# Redesigning a minibinder against an HTH gntR-type domain-containing protein

The target is an HTH gntR-type domain-containing protein from Pseudomonadota.

Target sequence: MSADWNDSTPIYRQLKERVVGMMLDGVLKAGDALPSVRSIAAEYQLNPITVSKAYQELVDERLVEKRRGIGMYVTEGASEKLLASERERFVREEWPAMVERIRRLGLDVEQLLRDSGNPQGGAA

Starting binder sequence: ELPEGYESWSPEMQEVWDIVAEAAENGERNDDYLEVLYWMYEDYKDVSPENAEILRDAIDILESL

A model of the two together, with the target as the first chain:
């Protein structure tokens, strides 16, 4: 299955986010091996150096670790660390930017939040 | 700071250079990148002399660190 890649974000970042999603969904668990760079590059028809960069970023964030030079493995507690990192980025960067956009559109942020929390049961 | 001819390279080779240049700017040899570049070089050396030379240059950059 080929992936949908968009042009607004570097491919290595999108690949990293896909691997992160697999960790959050429980598809990749602590101690699991990631597929080799070569096999992922072939499967998704990606530049192998791009895959290696994505893997390196996962290692830098300690979500995976390199073992014996033969593979990358999901670290203990990776899902928790990942969730914390994603939550922090969302709160500090994405949410404020979205709030500003909502206000520029003349919308009420607090009303939107109330509607989203209970879209069928709200005042509509 | 783009290499001569960069605009004419395939997207694949441009990306190789971009990633290697970033690693080099940080002083990072990055043996994992080198391993990938070595087998990419082997894949291209008898197919595309131009791409093989780009890969060789990228390897030389990282090996110099």
């Amino acid at each position: 299955m080929s992936a949908d890649w968009n042009d607004s974000t570097p491919i290595y970042r999108q690949l990293k986010e896909r691997v992160v999603g697999m960790m959050l969904d429980g598809v990749l668990k602590a101690g699991d091996a990631l597929p080799s760079v070569r096999s992922i590059a072939a499967e998704y028809q990606l530049n192998p150096i791009t895959v290696s960069k994505a893997y390196q970023e996962l290692v830098d964030e300690r979500l995976v670790e390199k073992r014996r030079g033969i593979g990358m493995y999901v670290t203990e507690g990776a899902s928790e660390k990942l969730l914390a990192s994603e939550r922090e980025r969302f709160v500090r960067e994405e949410w404020p930017a979205m709030v500003e956009r909502i206000r520029r559109l003349g919308l009420d942020v607090e009303q939107l939040l109330r509607d989203s929390g209970n879209p069928q049961g709200g005042a509509a | 700071e783009l290499p001569e001819g960069y605009e004419s390279w395939s997207p694949e080779m441009q990306e190789v250079w971009d990633i290697v240049a970033e690693a080099a700017e940080n002083g990072e040899r990055n043996d994992d990148y080198l391993e990938v570049l070595y087998w990419m070089y082997e894949d291209y050396k008898d197919v595309s002399p131009e791409n093989a030379e780009i890969l060789r240059d990228a390897i030389d950059i990282l090996e110099s660190l």

All structures and effects described here are computational predictions, and none has been confirmed by experiment.

## 1. I19->T

Binder residue I19, in helix 1, rests against the target's I49 and K53. Substituting threonine is predicted to diminish binding sharply, so the starting design remains the reference, the best design so far.

The variant cannot be placed reliably on the target. Threonine is shorter and more polar than isoleucine, and it probably covers the target's I49 and the hydrocarbon stem of K53 less well.

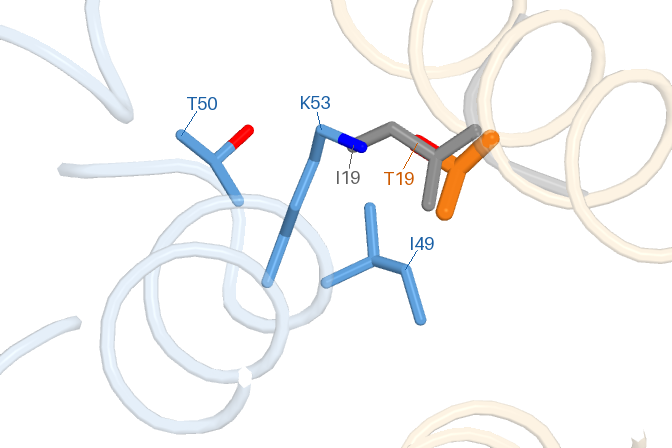
I19->T laid onto the reference pose, with the old side chain in gray, the new one in orange and target residues I49, T50 and K53 in blue. Here and below, any dashes link polar atoms that lie close in one sampled model; only those that persist from model to model count as bonds in the text.

## 2. E12->D + E15->F

In binder helix 1, E12 touches the target's N47 and forms a backbone hydrogen bond with it, while E15 hydrogen-bonds to the target's N47 and T50. With both substituted, predicted affinity falls steeply.

D12 keeps the contacts of E12. F15 lies against the target's Y12, I49 and T50, but its ring cannot make the glutamate's hydrogen bonds. Their loss is the likelier cause, although the two substitutions are not tested separately.

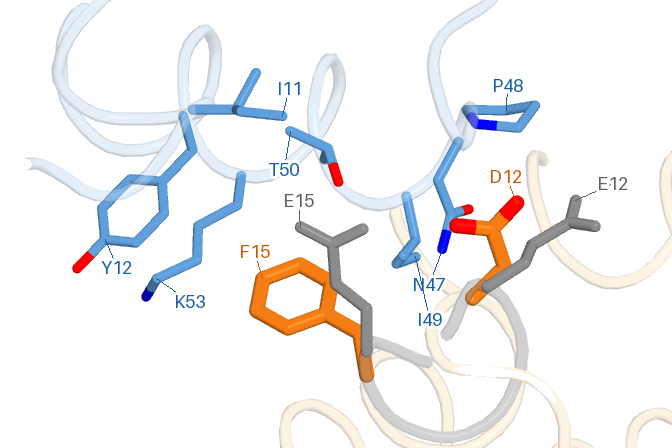
E12->D + E15->F, with target residues including Y12, N47, I49 and T50.

## 3. E15->Y + M40->F

Aromatic rings replace the binder's E15, which hydrogen-bonds to target N47 and T50, and its helix 2 residue M40, which meets target P48. The calculation strongly disfavors the pair.

No dependable binding mode emerges. Tyrosine can form hydrogen bonds, but its hydroxyl may reach too far to stand in for the carboxylate. A rigid phenylalanine could also fit the target's P48 less well than a flexible methionine.

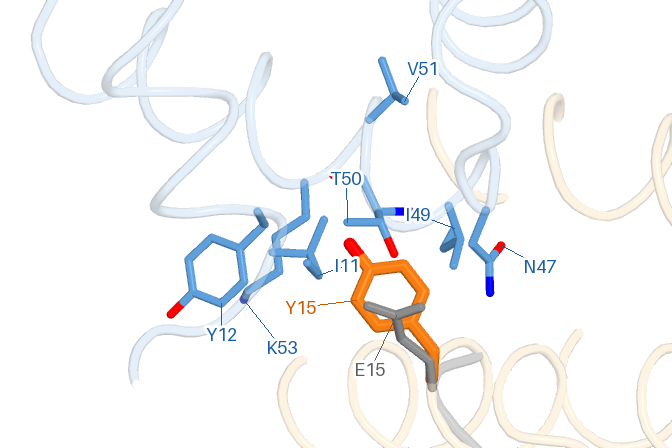
E15->Y laid onto the reference pose, near target residues including Y12, N47, I49 and T50.

## 4. E15->S

This time the binder's E15 changes alone, offering target N47 and T50 a small hydroxyl in place of a carboxylate. The predicted effect is strongly negative.

The binder's position becomes uncertain, so no new contacts can be assigned. Polarity alone is evidently not enough here: the site probably needs glutamate's reach, its hydrogen-bond-accepting carboxylate, or both. That reading also fits the phenylalanine and tyrosine variants.

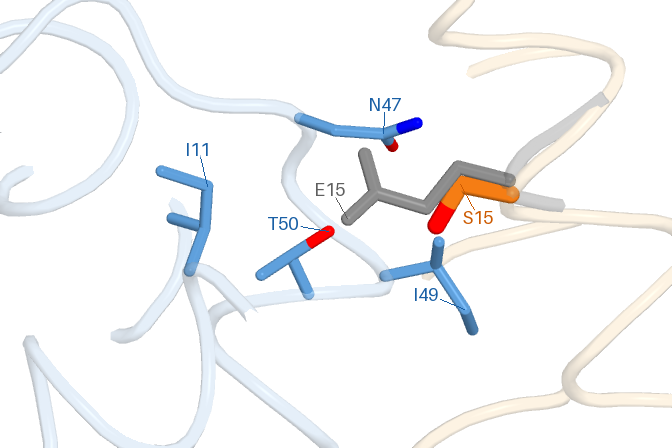
E15->S overlaid on the reference pose, with target residues I11, N47, I49 and T50.

## 5. L37->A + M40->D

From binder helix 2, L37 contacts the target's I49 and M40 contacts its neighbor P48. Predicted affinity drops far below the reference when they become alanine and aspartate.

The modelled complex is too uncertain to interpret. Alanine removes much of a hydrophobic side chain, and aspartate would bring a charge up to a nonpolar proline ring. Either could spoil the fit over this patch.

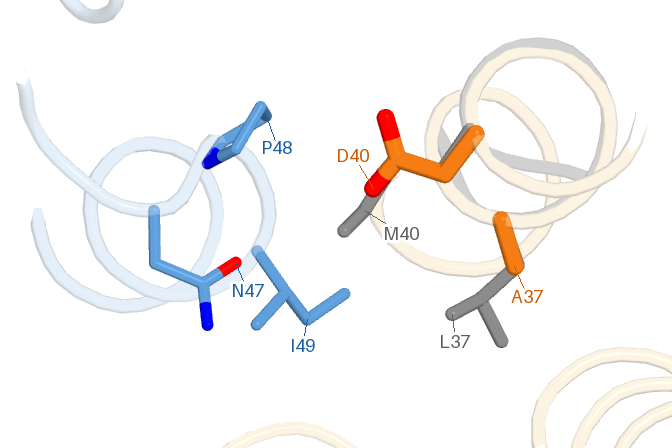
L37->A + M40->D laid onto the reference pose, beside target residues N47, P48 and I49.

## 6. I19->M + D32->E

The binder's I19 touches target I49 and K53, and its D32, in helix 2, forms a salt bridge with target K66. Each substitution stays within its chemical class. Together they are predicted to diminish binding greatly.

The variant has no well-defined placement. Methionine may lack the branched shape that suits position 19, or the longer glutamate may misalign the salt bridge. This trial cannot distinguish the two.

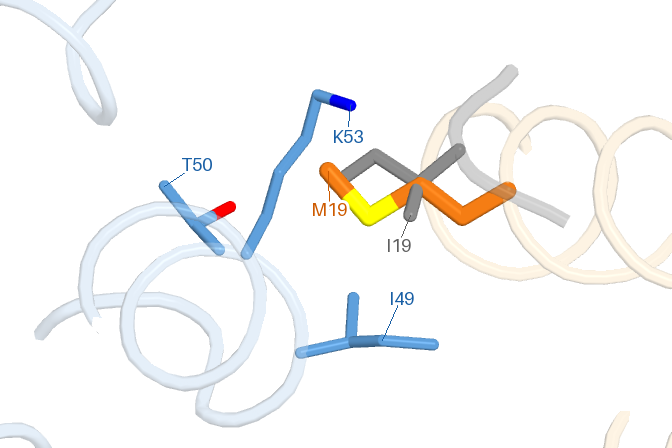
I19->M, with target residues I49, T50 and K53.

## 7. I61->L

I61 lies in binder helix 3 and has no lasting contact with the target. Changing it to leucine is predicted to boost binding, and this variant becomes the reference.

L61 has no lasting target contact either, so the contacts do not explain the gain. Leucine generally suits helices better than isoleucine does, and it might steady the fold that presents the binding helices.

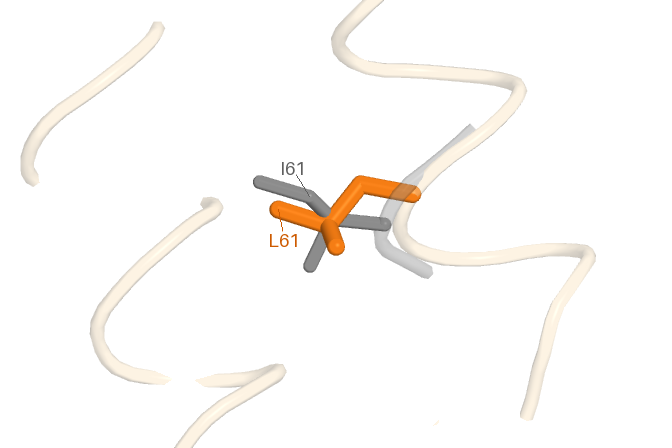
I61->L, with no target residue near enough to be drawn.

## 8. E15->N + N30->S

In the new reference, binder E15 hydrogen-bonds to target N47 and T50, while the binder loop residue N30 only grazes target Q56. The double substitution is heavily disfavored by the calculation.

No trustworthy arrangement is found. Asparagine is shorter than glutamate and uncharged, so it may fall short at position 15 much as serine does. The contribution of N30->S cannot be read from this pair.

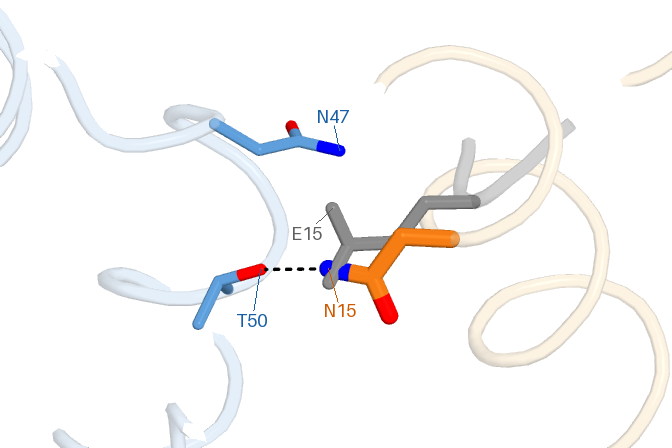
E15->N, with target residues N47 and T50.

## 9. V36->I + L61->I

V36, in binder helix 2, sits against the target's P48 and I49. It gains a carbon, while binder L61, away from the interface, returns to isoleucine. Predicted affinity falls sharply, and the reference keeps V36 and L61.

The variant does not settle convincingly on the target. Isoleucine may crowd a snug site at position 36, but the trial also undoes an earlier gain, so the loss cannot be assigned to crowding alone.

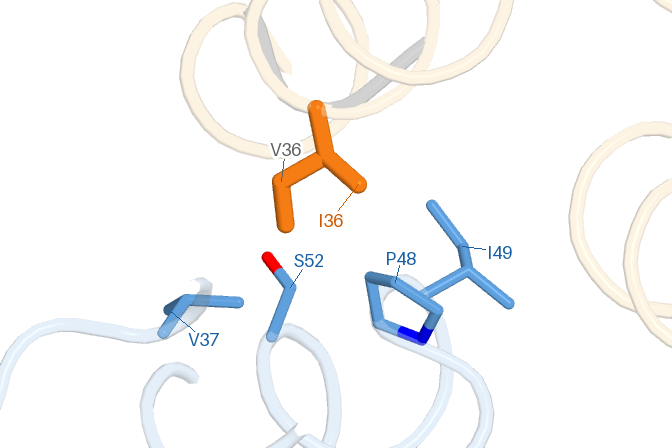
V36->I overlaid on the reference pose, among target residues V37, P48, I49 and S52.

## 10. E12->D + E35->V

Binder E12 makes a backbone hydrogen bond to target N47, and binder E35, in helix 2, lightly brushes target K66. The pair has a large negative predicted effect.

D12 retains the hydrogen bond, whereas V35 makes no persistent target contact. Valine removes a negative charge near the lysine and is a poorer helix former, either of which could matter. However, E12->D now appears in two strongly disfavored pairs and may carry its own cost.

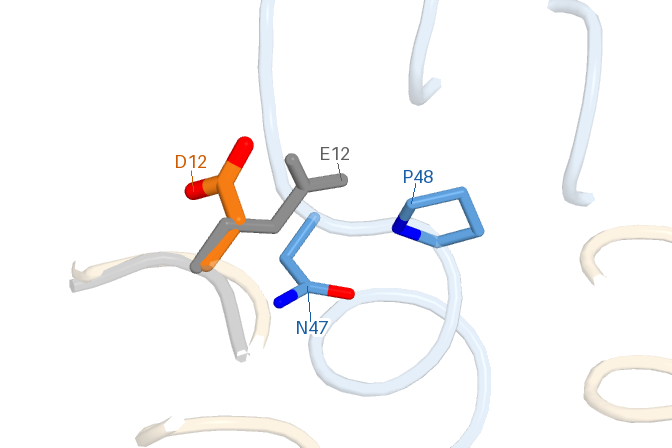
E12->D, with target residues N47 and P48.

## 11. L2->P + V16->I

The binder's L2 lies in a loop without sustained target contact, and its V16, in helix 1, only skims target N47 and I49 in this reference. These substitutions are predicted to diminish binding by a wide margin.

I16 meets both target residues more fully, and P2 stays out of the interface. The contacts offer no clear explanation, though extra bulk at position 16 or an altered start of the chain could be responsible. More contact need not mean higher predicted affinity.

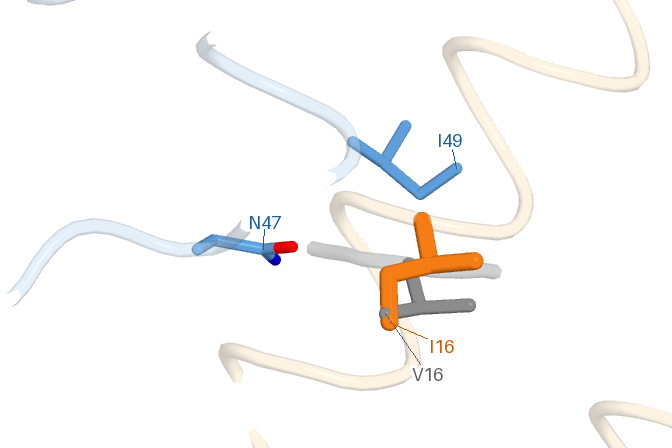
V16->I, with target residues N47 and I49.

## 12. N30->S + D32->I

Binder N30 makes only glancing contact with target Q56, while binder D32 lies against target K66 and forms a salt bridge with it. Predicted affinity rises, and both substitutions join L61 in the reference.

S30 now hydrogen-bonds to the target's Q56. I32 gives up the salt bridge but nestles among the target's S52, Q56, K66 and M72. Other binder residues gain contacts too: Y33 reaches target Q56, V36 reaches target V37, and E35 takes over the salt bridge to target K66.

The likely benefit is broader packing with the lysine still paired to an acid, although neither substitution can be credited alone.

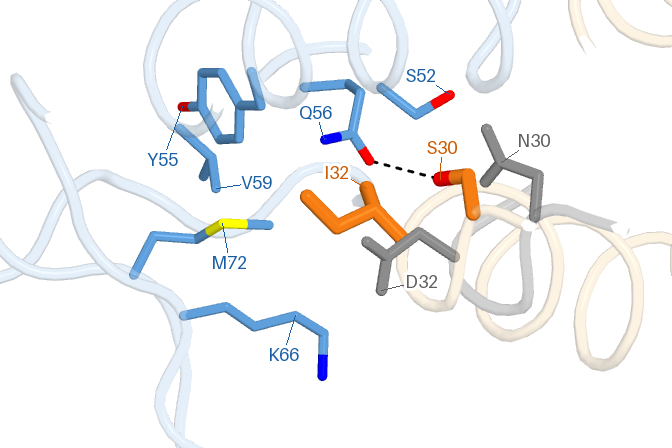
N30->S + D32->I, with target residues S52, Y55, Q56, V59, K66 and M72.

## 13. E35->D

The binder's E35, now the salt-bridge partner of target K66, is shortened by one carbon. Predicted affinity is essentially unchanged, and the reference keeps glutamate.

D35 forms the same salt bridge. The long, flexible lysine can probably adjust to either acid, which suggests that charge matters more than length here.

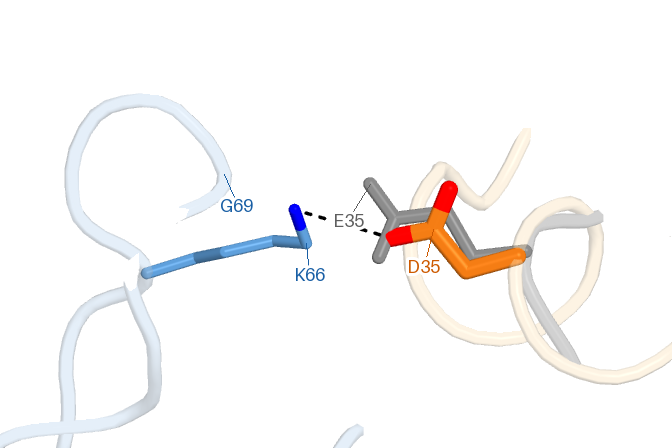
E35->D, with target residues K66 and G69.

## 14. E12->M + L37->P

Binder E12 holds target N47 through a backbone hydrogen bond, and binder L37 leans on target I49. The calculation strongly disfavors the combination of methionine and proline.

M12 preserves the hydrogen bond, but P37 hardly reaches the target's I49. Binder I32 gains a backbone hydrogen bond to target S52, while Y33 loses target I49 and V36 loses target V37. Proline lacks the backbone amide hydrogen that a helix relies on, so distortion of helix 2 is a plausible cause. A cost from M12 is not excluded.

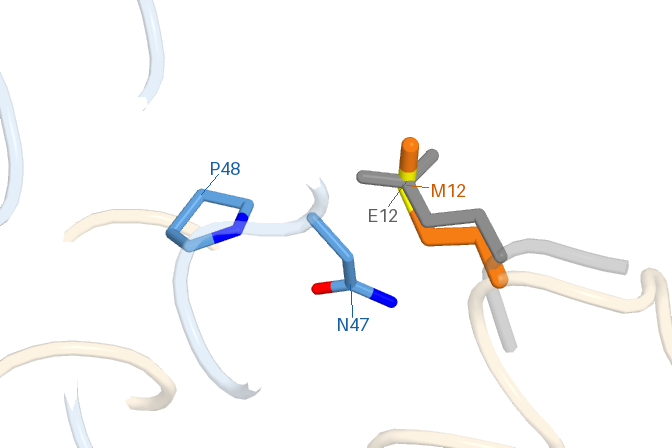
E12->M, with target residues N47 and P48.

## 15. E22->A + V36->A

E22, in binder helix 1, forms a salt bridge with target K53, and binder V36 contacts target V37, P48, I49 and S52. Trimming both to alanine has a roughly neutral predicted effect, and neither substitution is carried forward.

The salt bridge disappears and A36 only grazes the target's P48 and S52, while binder D31 gains contact with target K66. The lost contacts may contribute little, as is common for exposed salt bridges, or the new one may compensate.

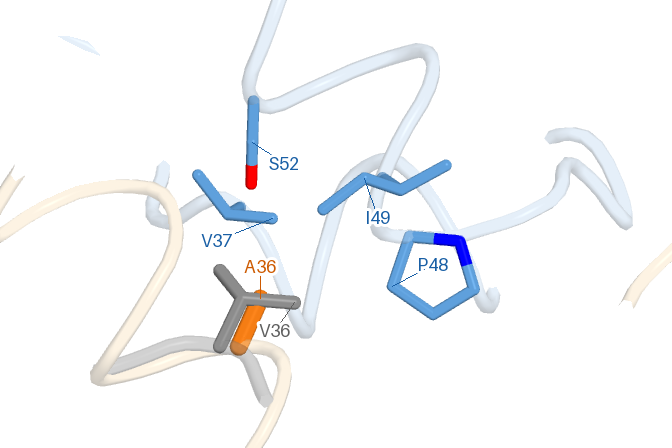
V36->A, with target residues V37, P48, I49 and S52.

## 16. S30->N + Y33->L

Binder S30 hydrogen-bonds to target Q56, and Y33, in binder helix 2, spreads across target I49, S52, K53 and Q56. With asparagine restored and leucine replacing the ring, predicted affinity falls steeply.

N30 retains only faint contact with the target's Q56, and L33 reaches just I49 and S52. Both substitutions thus withdraw from Q56, and leucine seems too small to span this target helix. The two losses may well add up.

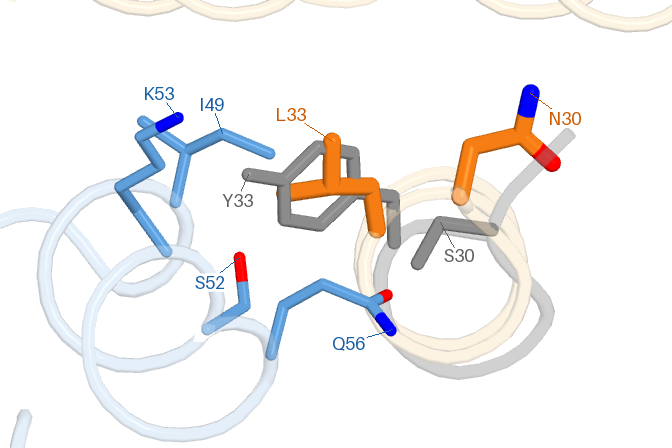
S30->N + Y33->L, with target residues I49, S52, K53 and Q56.

## 17. D31->M + L37->M

In binder helix 2, D31 is in marginal contact with target K66, and L37 rests on target I49. Methionine at both positions is neither favored nor disfavored by the calculation, so the reference stands.

M31 remains marginal, M37 only brushes the target's I49, and binder V36 loses its contact with that residue. Methionine is hydrophobic and suits a helix, which may explain why the looser packing is tolerated.

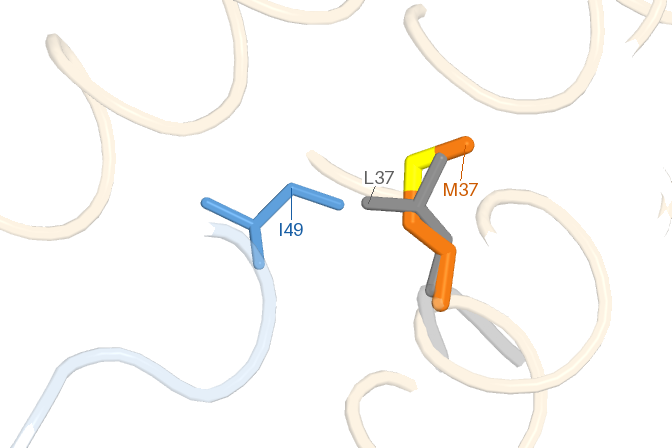
L37->M, with target residue I49.

## The final design

The best design overall is that of trial 12, which carries N30->S + D32->I + I61->L. Its interface is modelled with confidence, and it is predicted to bind far better than the starting design.

Final binder sequence: ELPEGYESWSPEMQEVWDIVAEAAENGERSDIYLEVLYWMYEDYKDVSPENAEILRDAIDLLESL

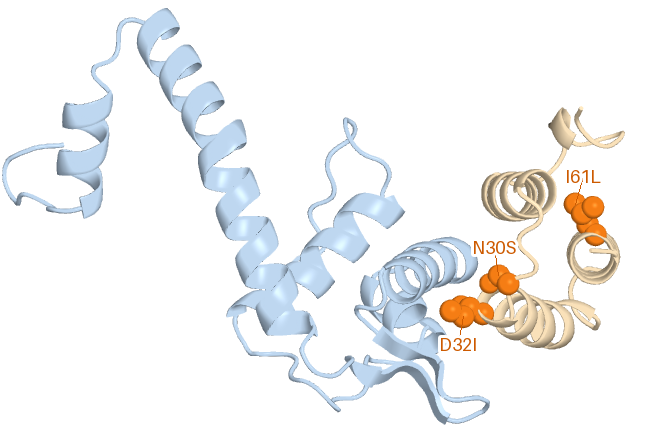
The whole final complex, with the target in pale blue, the binder in pale orange and the side chains that differ from the start as orange spheres.

## What this target wants from a binder

The predictions favor hydrophobic cover over the target's P48 and I49, supplied by the binder's V16, I19, Y33, V36, L37, W39 and M40. Beside this patch, they favor glutamate at binder position 15, hydrogen-bonded to target N47 and T50. Single substitutions support keeping E15 and I19, while the case for a large aromatic residue at 33 rests on a paired change. Binder E12 adds a backbone hydrogen bond to target N47. Binder W39 and D43 engage target R38, by packing and a salt bridge respectively, but neither is varied.

Around the target's Q56, K66 and M72, the favored binder combination is a small hydrogen-bonding serine at 30, a hydrophobic isoleucine at 32 and either acid at 35. Away from the interface, leucine is favored at 61. Alanines at 22 and 36 are tolerated together, as are methionines at 31 and 37.

The predictions argue most directly against a short, neutral side chain at binder position 15 and a smaller, polar one at 19. Paired trials also suggest avoiding aromatic rings at 15, added bulk at 16 or 36, proline within helix 2 and a negative charge at 40, next to the target's P48.